# A Helix and a Strand on the Haloarcula Output Domain

The surface covered here has two characters. One part is acidic, with glutamates on neighbouring strands and an aspartate in a nearby loop. The other is a strand whose backbone is open to pairing, bordered by a helix and a loop that offer polar and small nonpolar side chains. The target is a halobacterial output domain-containing protein from Haloarcula. The binder is a 94-residue miniprotein that meets this surface with its first helix and first strand. Everything reported below, structures and effects on binding alike, was computed by a structure prediction model; no binding was measured.

Target sequence: MMDNTTEHTGTVQNSETIKTAIKRVIANLEGCPASKLGTLSHCVNITNLNDIVSSNPTPDEKAQSVLFSYCGYEVVVYCDRTIEVTA

Starting binder sequence: MSRRKLRRFVRKVARRSKKLVREELGDGEFKYMKIYKLKSSKHPPYELLIIYELNGKNIELDAYLYLDEDKLTAEIESKDSDGSFSDKFTSPLQ

Predicted complex (target, then binder):
């Protein structure tokens, strides 16, 4: 297996929004409060994020994942509510 | 195909798409990408929507990924821009 440095995984909890989950995961990696992070909507369309984790998918047209950059990390959000972060 | 392998190929597509946008339009900022997994054998298995911002405008590209056991072929094309441009490349699986 190749070197697998700097990959981190989180999950969007049922009690939180996708925005909150992404900020929580990134804040933990940065070692700072989530309030110190930049505005997420400047980096990605929030509606796209909400659609990807929606409980009511349309299989033929629903994206499997959304990839974007946030706080210098590569972030991927999957339709199964998984968040993967790569530095 | 695993998520890790797909992510590696998508990174190659992203790098190539950034070069294409830079060469054709200017040094744009990558915003996000949506990845679709298509189930029909009549379509490529994956389709990407790639969004850049340049001079306050969104630049949209489509990419179509064709996967074999040993290679990836990607076709990138402008979706709605001031000009029509495209790129195609093949990479070995890694």
């Amino acid at each position: 297996m190749m070197d697998n440095t700097t990959e981190h995984t989180g999950t969007v909890q049922n009690s939180e929004t996708i925005k909150t989950a992404i900020k929580r995961v990134i804040a933990n990696l940065e070692g700072c409060p989530a309030s110190k992070l930049g505005t997420l909507s400047h980096c990605v369309n929030i509606t796209n994020l909400n659609d990807i984790v929606s409980s009511n998918p349309t299989p033929d047209e629903k994206a499997q994942s959304v990839l974007f950059s946030y706080c210098g990390y590569e972030v991927v959000v999957y339709c199964d509510r998984t968040i993967e972060v790569t530095a | 195909m695993s998520r890790r392998k797909l992510r590696r190929f998508v990174r190659k597509v992203a790098r190539r798409s950034k070069k294409l946008v830079r060469e054709e339009l200017g040094d744009g900022e990558f915003k996000y990408m949506k990845i679709y997994k298509l189930k029909s054998s009549k379509h490529p298995p994956y389709e990407l929507l790639i969004i850049y911002e340049l001079n306050g405008k969104n630049i949209e590209l489509d990419a179509y990924l064709y996967l074999d056991e040993d290679k990836l072929t990607a076709e990138i094309e402008s979706k709605d821009s001031d000009g029509s441009f495209s790129d195609k490349f093949t990479s070995p699986l890694q």

In the starting model, the binder's helix placed R3, R4, R7 and R11 against the acidic part: R3 met target D80 and Y78, R4 met E7, R7 met E7 and E84, and R11 met E74. The binder's strand, F30 to K37, ran along target residues Q64 to F68. Its M33 and I35 paired with that strand through their backbones, while Y32 and Y36 reached the target's helix and loop. Each variant below was built on the best design so far and compared with it.

## The second strand and the start of the helix

The replacement E47R was predicted to leave binding to the target unchanged. E47 lies on the binder's second strand, away from the interface, and neither the glutamate nor the arginine made a steady contact with the target. Reversing a charge probably mattered little there because no target residue was near enough to feel it strongly. The starting design was kept.

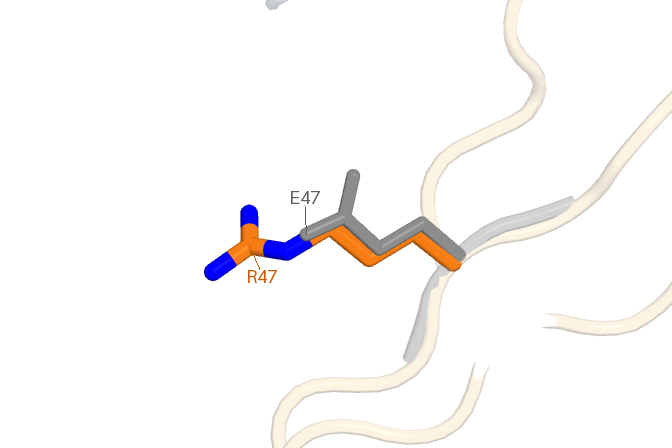
E47R on the binder, with the old side chain in gray and the new one in orange; no target residue, which would be blue, is close enough to be drawn. Throughout, dashed lines are the polar contacts of just the one model drawn; the description keeps to bonds found in a majority of the models.

Introducing R3F and M33Q together gave a large predicted decline in binding. R3, near the start of the helix, had packed against target Y78 and formed a salt bridge with D80. M33, mid-strand, had paired backbone to backbone with target L67. The model settled on no reliable placement for the variant, so its new contacts cannot be read. Phenylalanine cannot replace the charge that met D80, and glutamine put a polar group at a nonpolar position; either could have contributed. Neither replacement was kept.

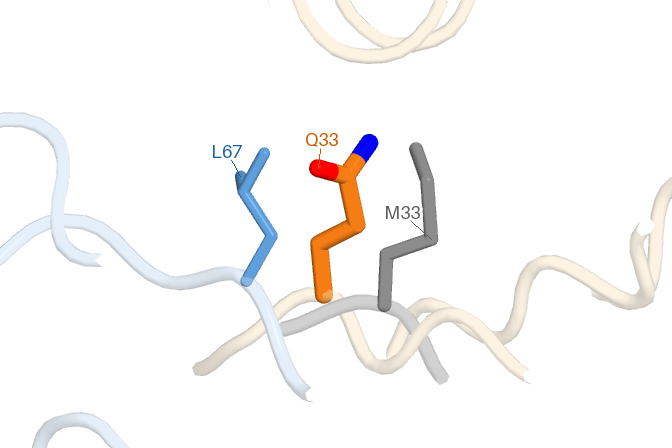
M33Q on the binder's strand, shown with target L67.

The mutant carrying R4Q and L6M was expected to bind the target just as the best design so far did. R4 had formed a salt bridge with target E7, whereas Q4, being uncharged, only came near it. L6 had touched target Q64 lightly, and M6 made no steady contact. One possible reason for the small effect is that binder R7 still offered E7 a positive charge. Since the replacements came together, a small gain from one could also hide a small loss from the other. The design stayed as it was.

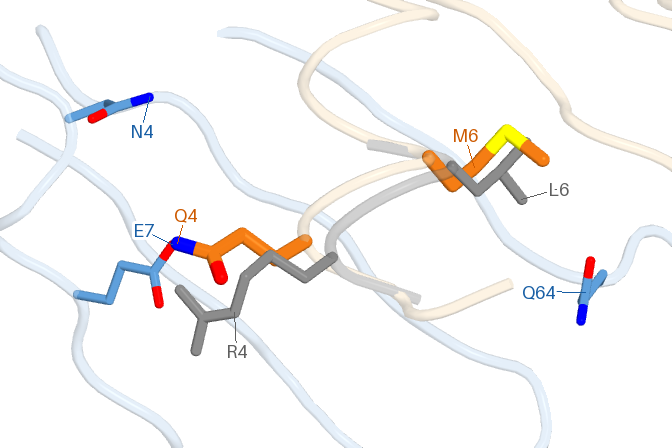
R4Q and L6M on the binder's helix, with target N4, E7 and Q64.

## Helix arginines and the pairing strand

Assessed for binding to the target, the variant with F30I and M33F was predicted to bind far less strongly than the best design so far. F30, at the start of the binder's strand, had packed on target L67, the same residue that M33 paired with through its backbone. No dependable pose emerged for the variant. The pair exchanged an aromatic side chain for a smaller aliphatic one at position 30 and did the reverse at 33, so the altered bulk may have disturbed the fit around L67. Which replacement did more harm is unknown, and both were dropped.

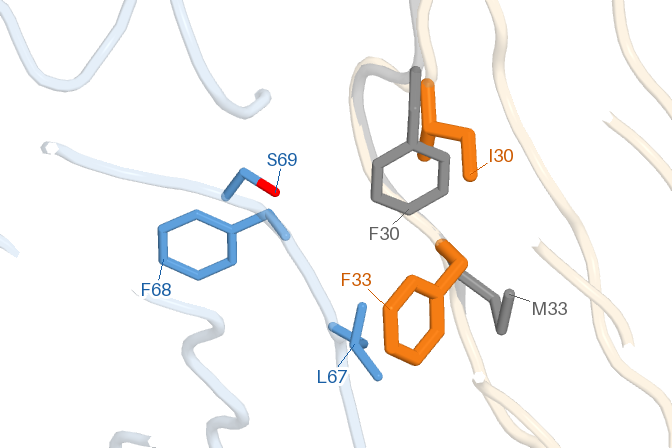
F30I and M33F, with the variant laid onto the earlier design's pose, near target L67, F68 and S69.

With R7V and F30Y in the sequence, predicted affinity was much lower. R7 sits in the helix, where it had bridged target E7 and E84 and packed along V76. F30 had packed on L67. Valine is short and uncharged, so it could not have kept the salt bridges, which offers a likely reason for at least part of the loss. Tyrosine kept the aromatic ring but added a polar hydroxyl, and its share cannot be separated. The model gave no trustworthy pose, and the earlier design was retained.

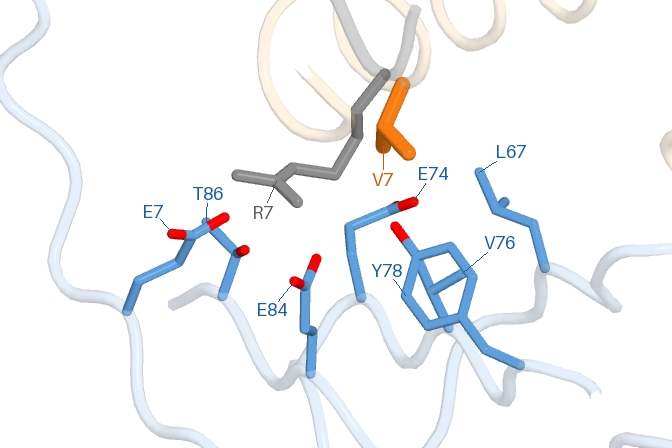
R7V on the binder's helix, surrounded by target E7, L67, E74, V76, Y78, E84 and T86.

Judged against the best design so far, R11H with I35Q conferred greatly diminished predicted binding. R11, further along the helix, had formed a salt bridge with target E74 and a hydrogen bond to T86. I35 had paired through its backbone with target Q64 and S65. Histidine is shorter than arginine and often uncharged, while glutamine brought polarity to a nonpolar strand position; either may have weakened the complex. The variant's placement was too uncertain to show what replaced the old contacts, and neither replacement was carried forward.

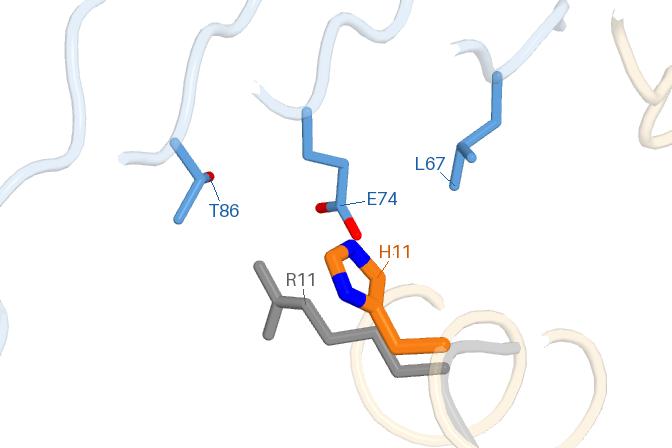
R11H, with the variant laid onto the earlier design's pose, near target L67, E74 and T86.

## The middle of the strand

M33A combined with I35V left predicted binding to the target unchanged. Both positions kept their backbone pairing, A33 with target L67 and V35 with Q64 and S65. V35 also packed on S65, while binder Y36 lost its packing on E61. Both new side chains were smaller but still nonpolar, which probably helped the strand keep its place. The combination offered no advantage, so M33 and I35 remained.

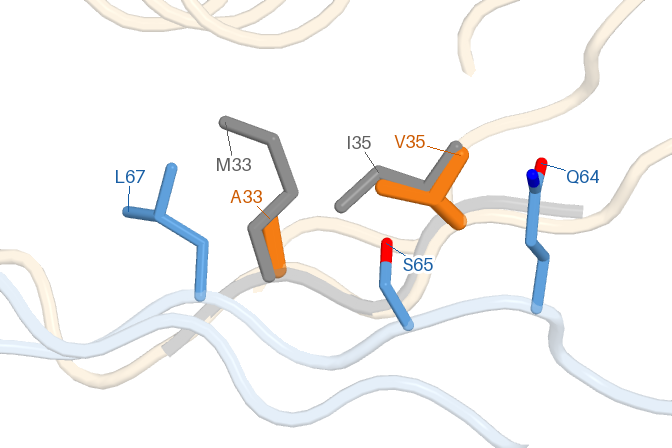
M33A and I35V on the binder's strand, beside target Q64, S65 and L67.

Introducing M33V gave a predicted improvement in binding. This was a single replacement, so the effect belongs to it. The backbone of V33 paired with target L67 exactly as that of M33 had, and no other contact was seen to change. The contacts therefore do not explain the gain. V33 was carried forward.

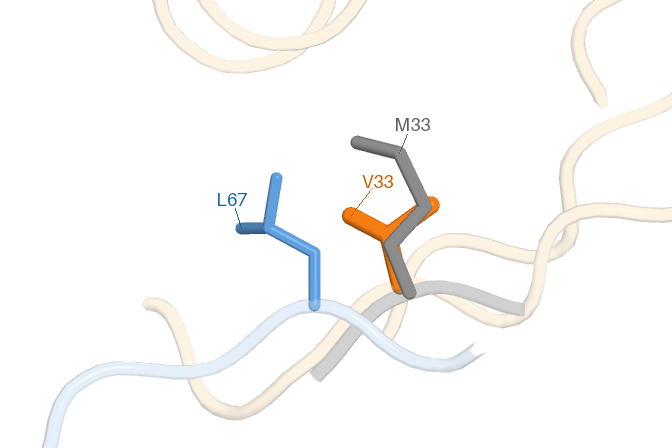
M33V on the binder's strand, facing target L67.

The V33M, K34L mutant was expected to bind the target more avidly than the best design so far. Position 33 returned to methionine and kept its backbone pairing with L67. Next to it, K34 had packed on target N48; L34 packed on N48 and also on V66. A nonpolar leucine probably suits V66 better than a charged lysine does. The gain came even though binder R7 lost its packing on V76 and a hydrogen bond to T86. Because valine had been the better residue at 33 beside K34, the improvement points to K34L. M33 and L34 were both carried forward.

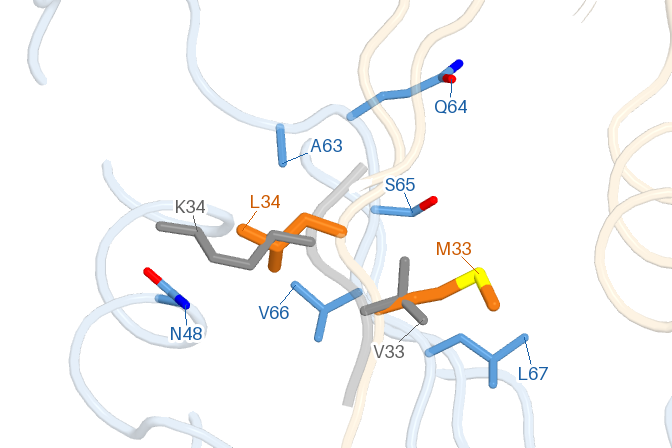
V33M and K34L on the binder's strand, with target N48, A63, Q64, S65, V66 and L67.

## The tyrosines and the far end of the strand

Assessed for binding to the target, the variant with R8D and K37L was predicted to bind far less strongly than the best design so far. R8, on the helix, made no steady target contact, and neither did D8. K37, at the far end of the binder's strand, had packed on target Q64; L37 instead paired through its backbone with Q64 and S65. The whole binder shifted. R11 gained contacts with T86 and K39 packed on K62, but F30 lost L67, K31 lost its hydrogen bond to the backbone of H42, and Y32 lost F68. Those losses may account for the decline, though not for which replacement caused it. Both were dropped.

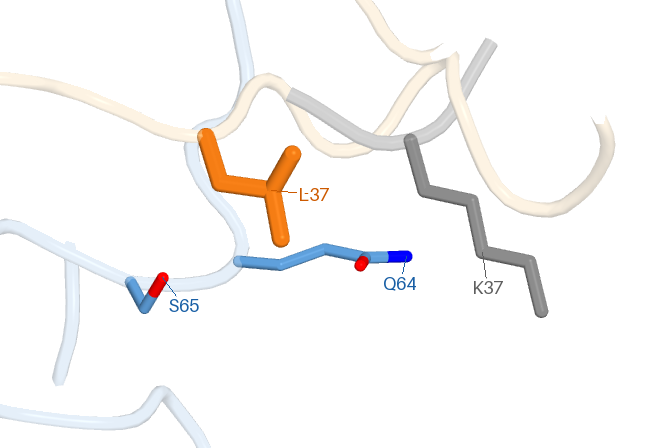
K37L near target Q64 and S65, with the old binder laid onto the new pose.

With Y32S and Y36L in the sequence, predicted affinity was lower. Y32 had packed on target V44, N45 and F68 and hydrogen-bonded to N48; the much smaller S32 only brushed V44, L67 and F68. Y36 had packed on K62 and A63, and L36 packed on K62 and Q64. Elsewhere, L34 lost its packing on N48 and V66, and I35 lost its backbone bond to Q64, outweighing a few new contacts from R7, K37 and L38. Losing two aromatic side chains is a likely reason, but the pair does not divide the blame. Both tyrosines were kept.

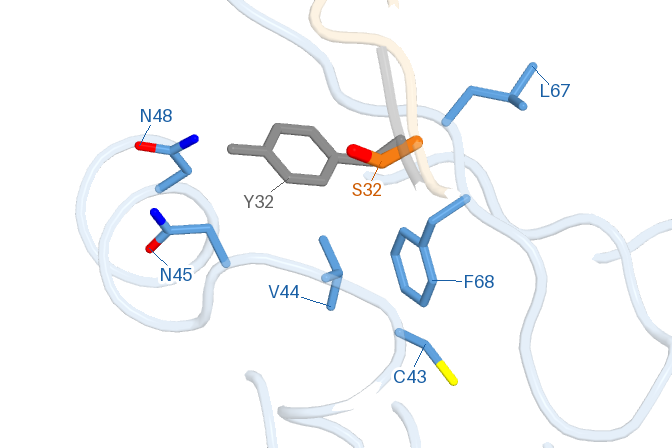
Y32S on the binder's strand, near target C43, V44, N45, N48, L67 and F68.

Judged against the best design so far, V10I with L34F conferred diminished predicted binding. V10, on the helix, touched target L67 only lightly, and I10 did the same. F34 still packed on N48 and V66 and added A63, yet K31 lost its hydrogen bond to the backbone of H42 and Y32 lost N45. Phenylalanine's greater bulk may have displaced these neighbours, although V10I cannot be excluded. L34 and V10 stayed.

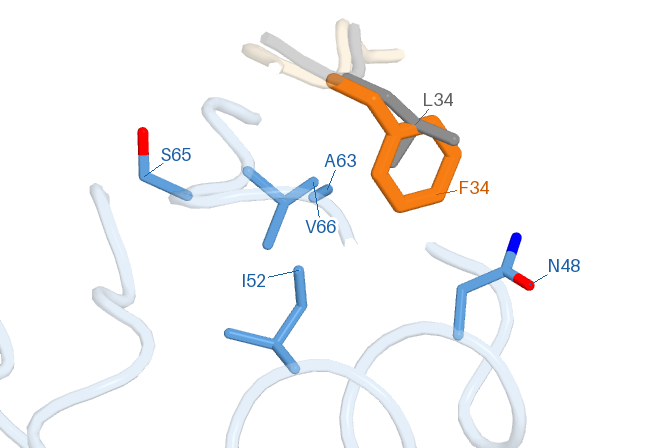
L34F on the binder's strand, with target N48, I52, A63, S65 and V66.

Y36L on its own was predicted to weaken binding to the target. Y36 had packed on target K62 and A63, whereas L36 packed on A63 alone. Leucine is smaller and has no aromatic ring, which probably left this loop less well covered. The single replacement shows that the tyrosine itself mattered here, and it was retained.

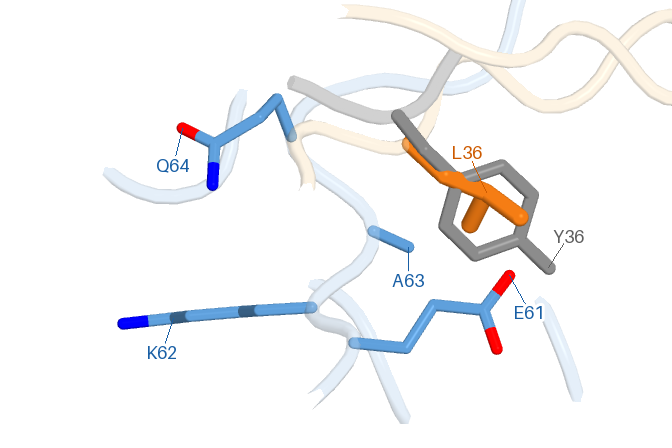
Y36L on the binder's strand, near target E61, K62, A63 and Q64.

## The strand centre, a distant loop and the helix

Introducing M33V and G83S gave a predicted improvement in binding. V33 kept the backbone pairing with target L67. G83 lies in a binder loop that does not reach the target, and S83 made no steady contact either. Elsewhere, R7 packed on V76 again and L34 gained packing on A63; these extra contacts may have helped. M33V had been favorable alone beside K34, but the contribution of G83S was not isolated. Both replacements were carried forward.

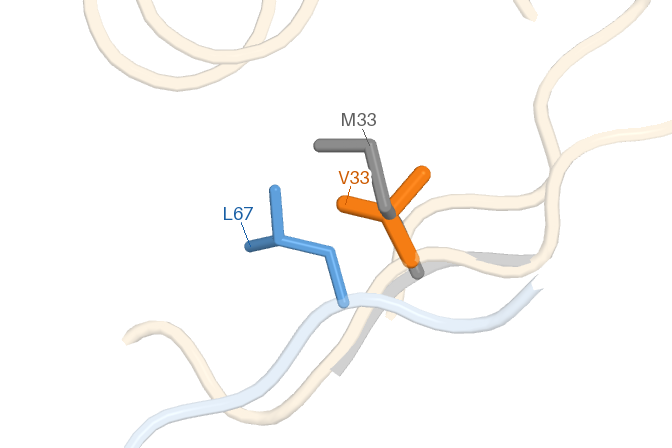
M33V on the binder's strand, facing target L67.

The R7H, I35Q mutant was expected to bind the target far less avidly than the best design so far. R7 had bridged target E7 and E84 and packed on V76, while I35 had paired through its backbone with Q64 and S65. Histidine is a weaker source of positive charge than arginine, and glutamine is more polar than isoleucine, so either could have cost affinity. No pose was reliable enough to separate them. Both original residues were kept.

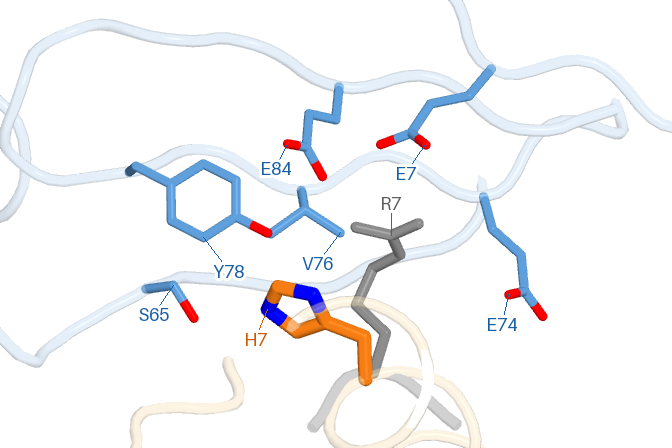
R7H on the binder's helix, among target E7, S65, E74, V76, Y78 and E84.

Assessed for binding to the target, the variant with L34F and I35E was predicted to bind far less strongly than the best design so far. L34 had packed on target N48, A63 and V66, and I35 had paired through its backbone with Q64 and S65. The new arrangement could not be placed with confidence. Glutamate put a charge where a nonpolar side chain had been, a plausible source of much of the loss, but L34F came with it. Neither was carried forward.

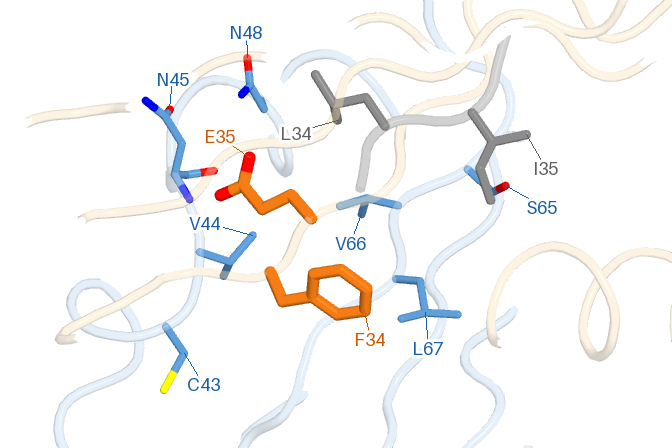
L34F and I35E, with the variant laid onto the earlier design's pose, near target C43, V44, N45, N48, S65, V66 and L67.

The best design overall was therefore the one carrying M33V, K34L and G83S, predicted to bind far more strongly than the starting design.

Final binder sequence: MSRRKLRRFVRKVARRSKKLVREELGDGEFKYVLIYKLKSSKHPPYELLIIYELNGKNIELDAYLYLDEDKLTAEIESKDSDSSFSDKFTSPLQ

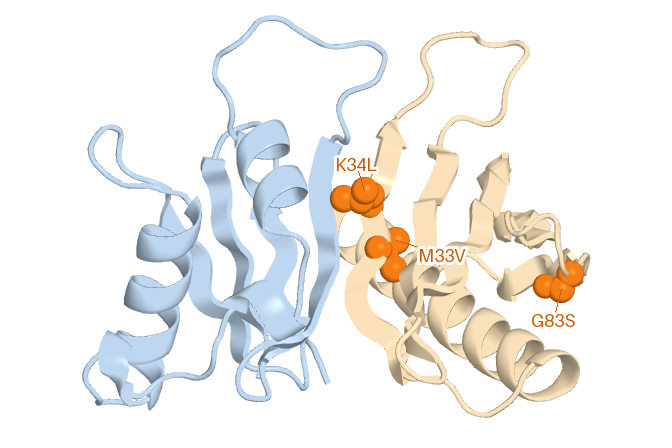
The whole final complex, with the target in pale blue, the binder in pale orange, and the side chains that differ from the start as orange spheres.

## What this surface wants from a binder

The predictions favor a positively charged helix against the target's acidic strands. Arginine at 7 and 11 met E7, E84 and E74, and every variant that replaced either one was predicted to bind much worse, though always with a second replacement present. R3, opposite D80, carries the same caution. R4 looked more dispensable.

On the strand, the predictions favor nonpolar residues at 33, 34 and 35. Valine was the best residue tried at 33. Leucine at 34 suited N48, A63 and V66, while phenylalanine appeared only in weaker pairs. At 35, isoleucine served well and valine was tolerated alongside M33A; glutamine and glutamate are best avoided, since each appeared only in variants with large predicted losses. An aromatic residue belongs at 36, over K62 and A63, and probably at 32, beside V44, N45 and N48. F30, against L67, is also best left alone, although its replacements were never tested singly.

Positions that do not touch the target promise less: E47R changed nothing, and the value of G83S remains open.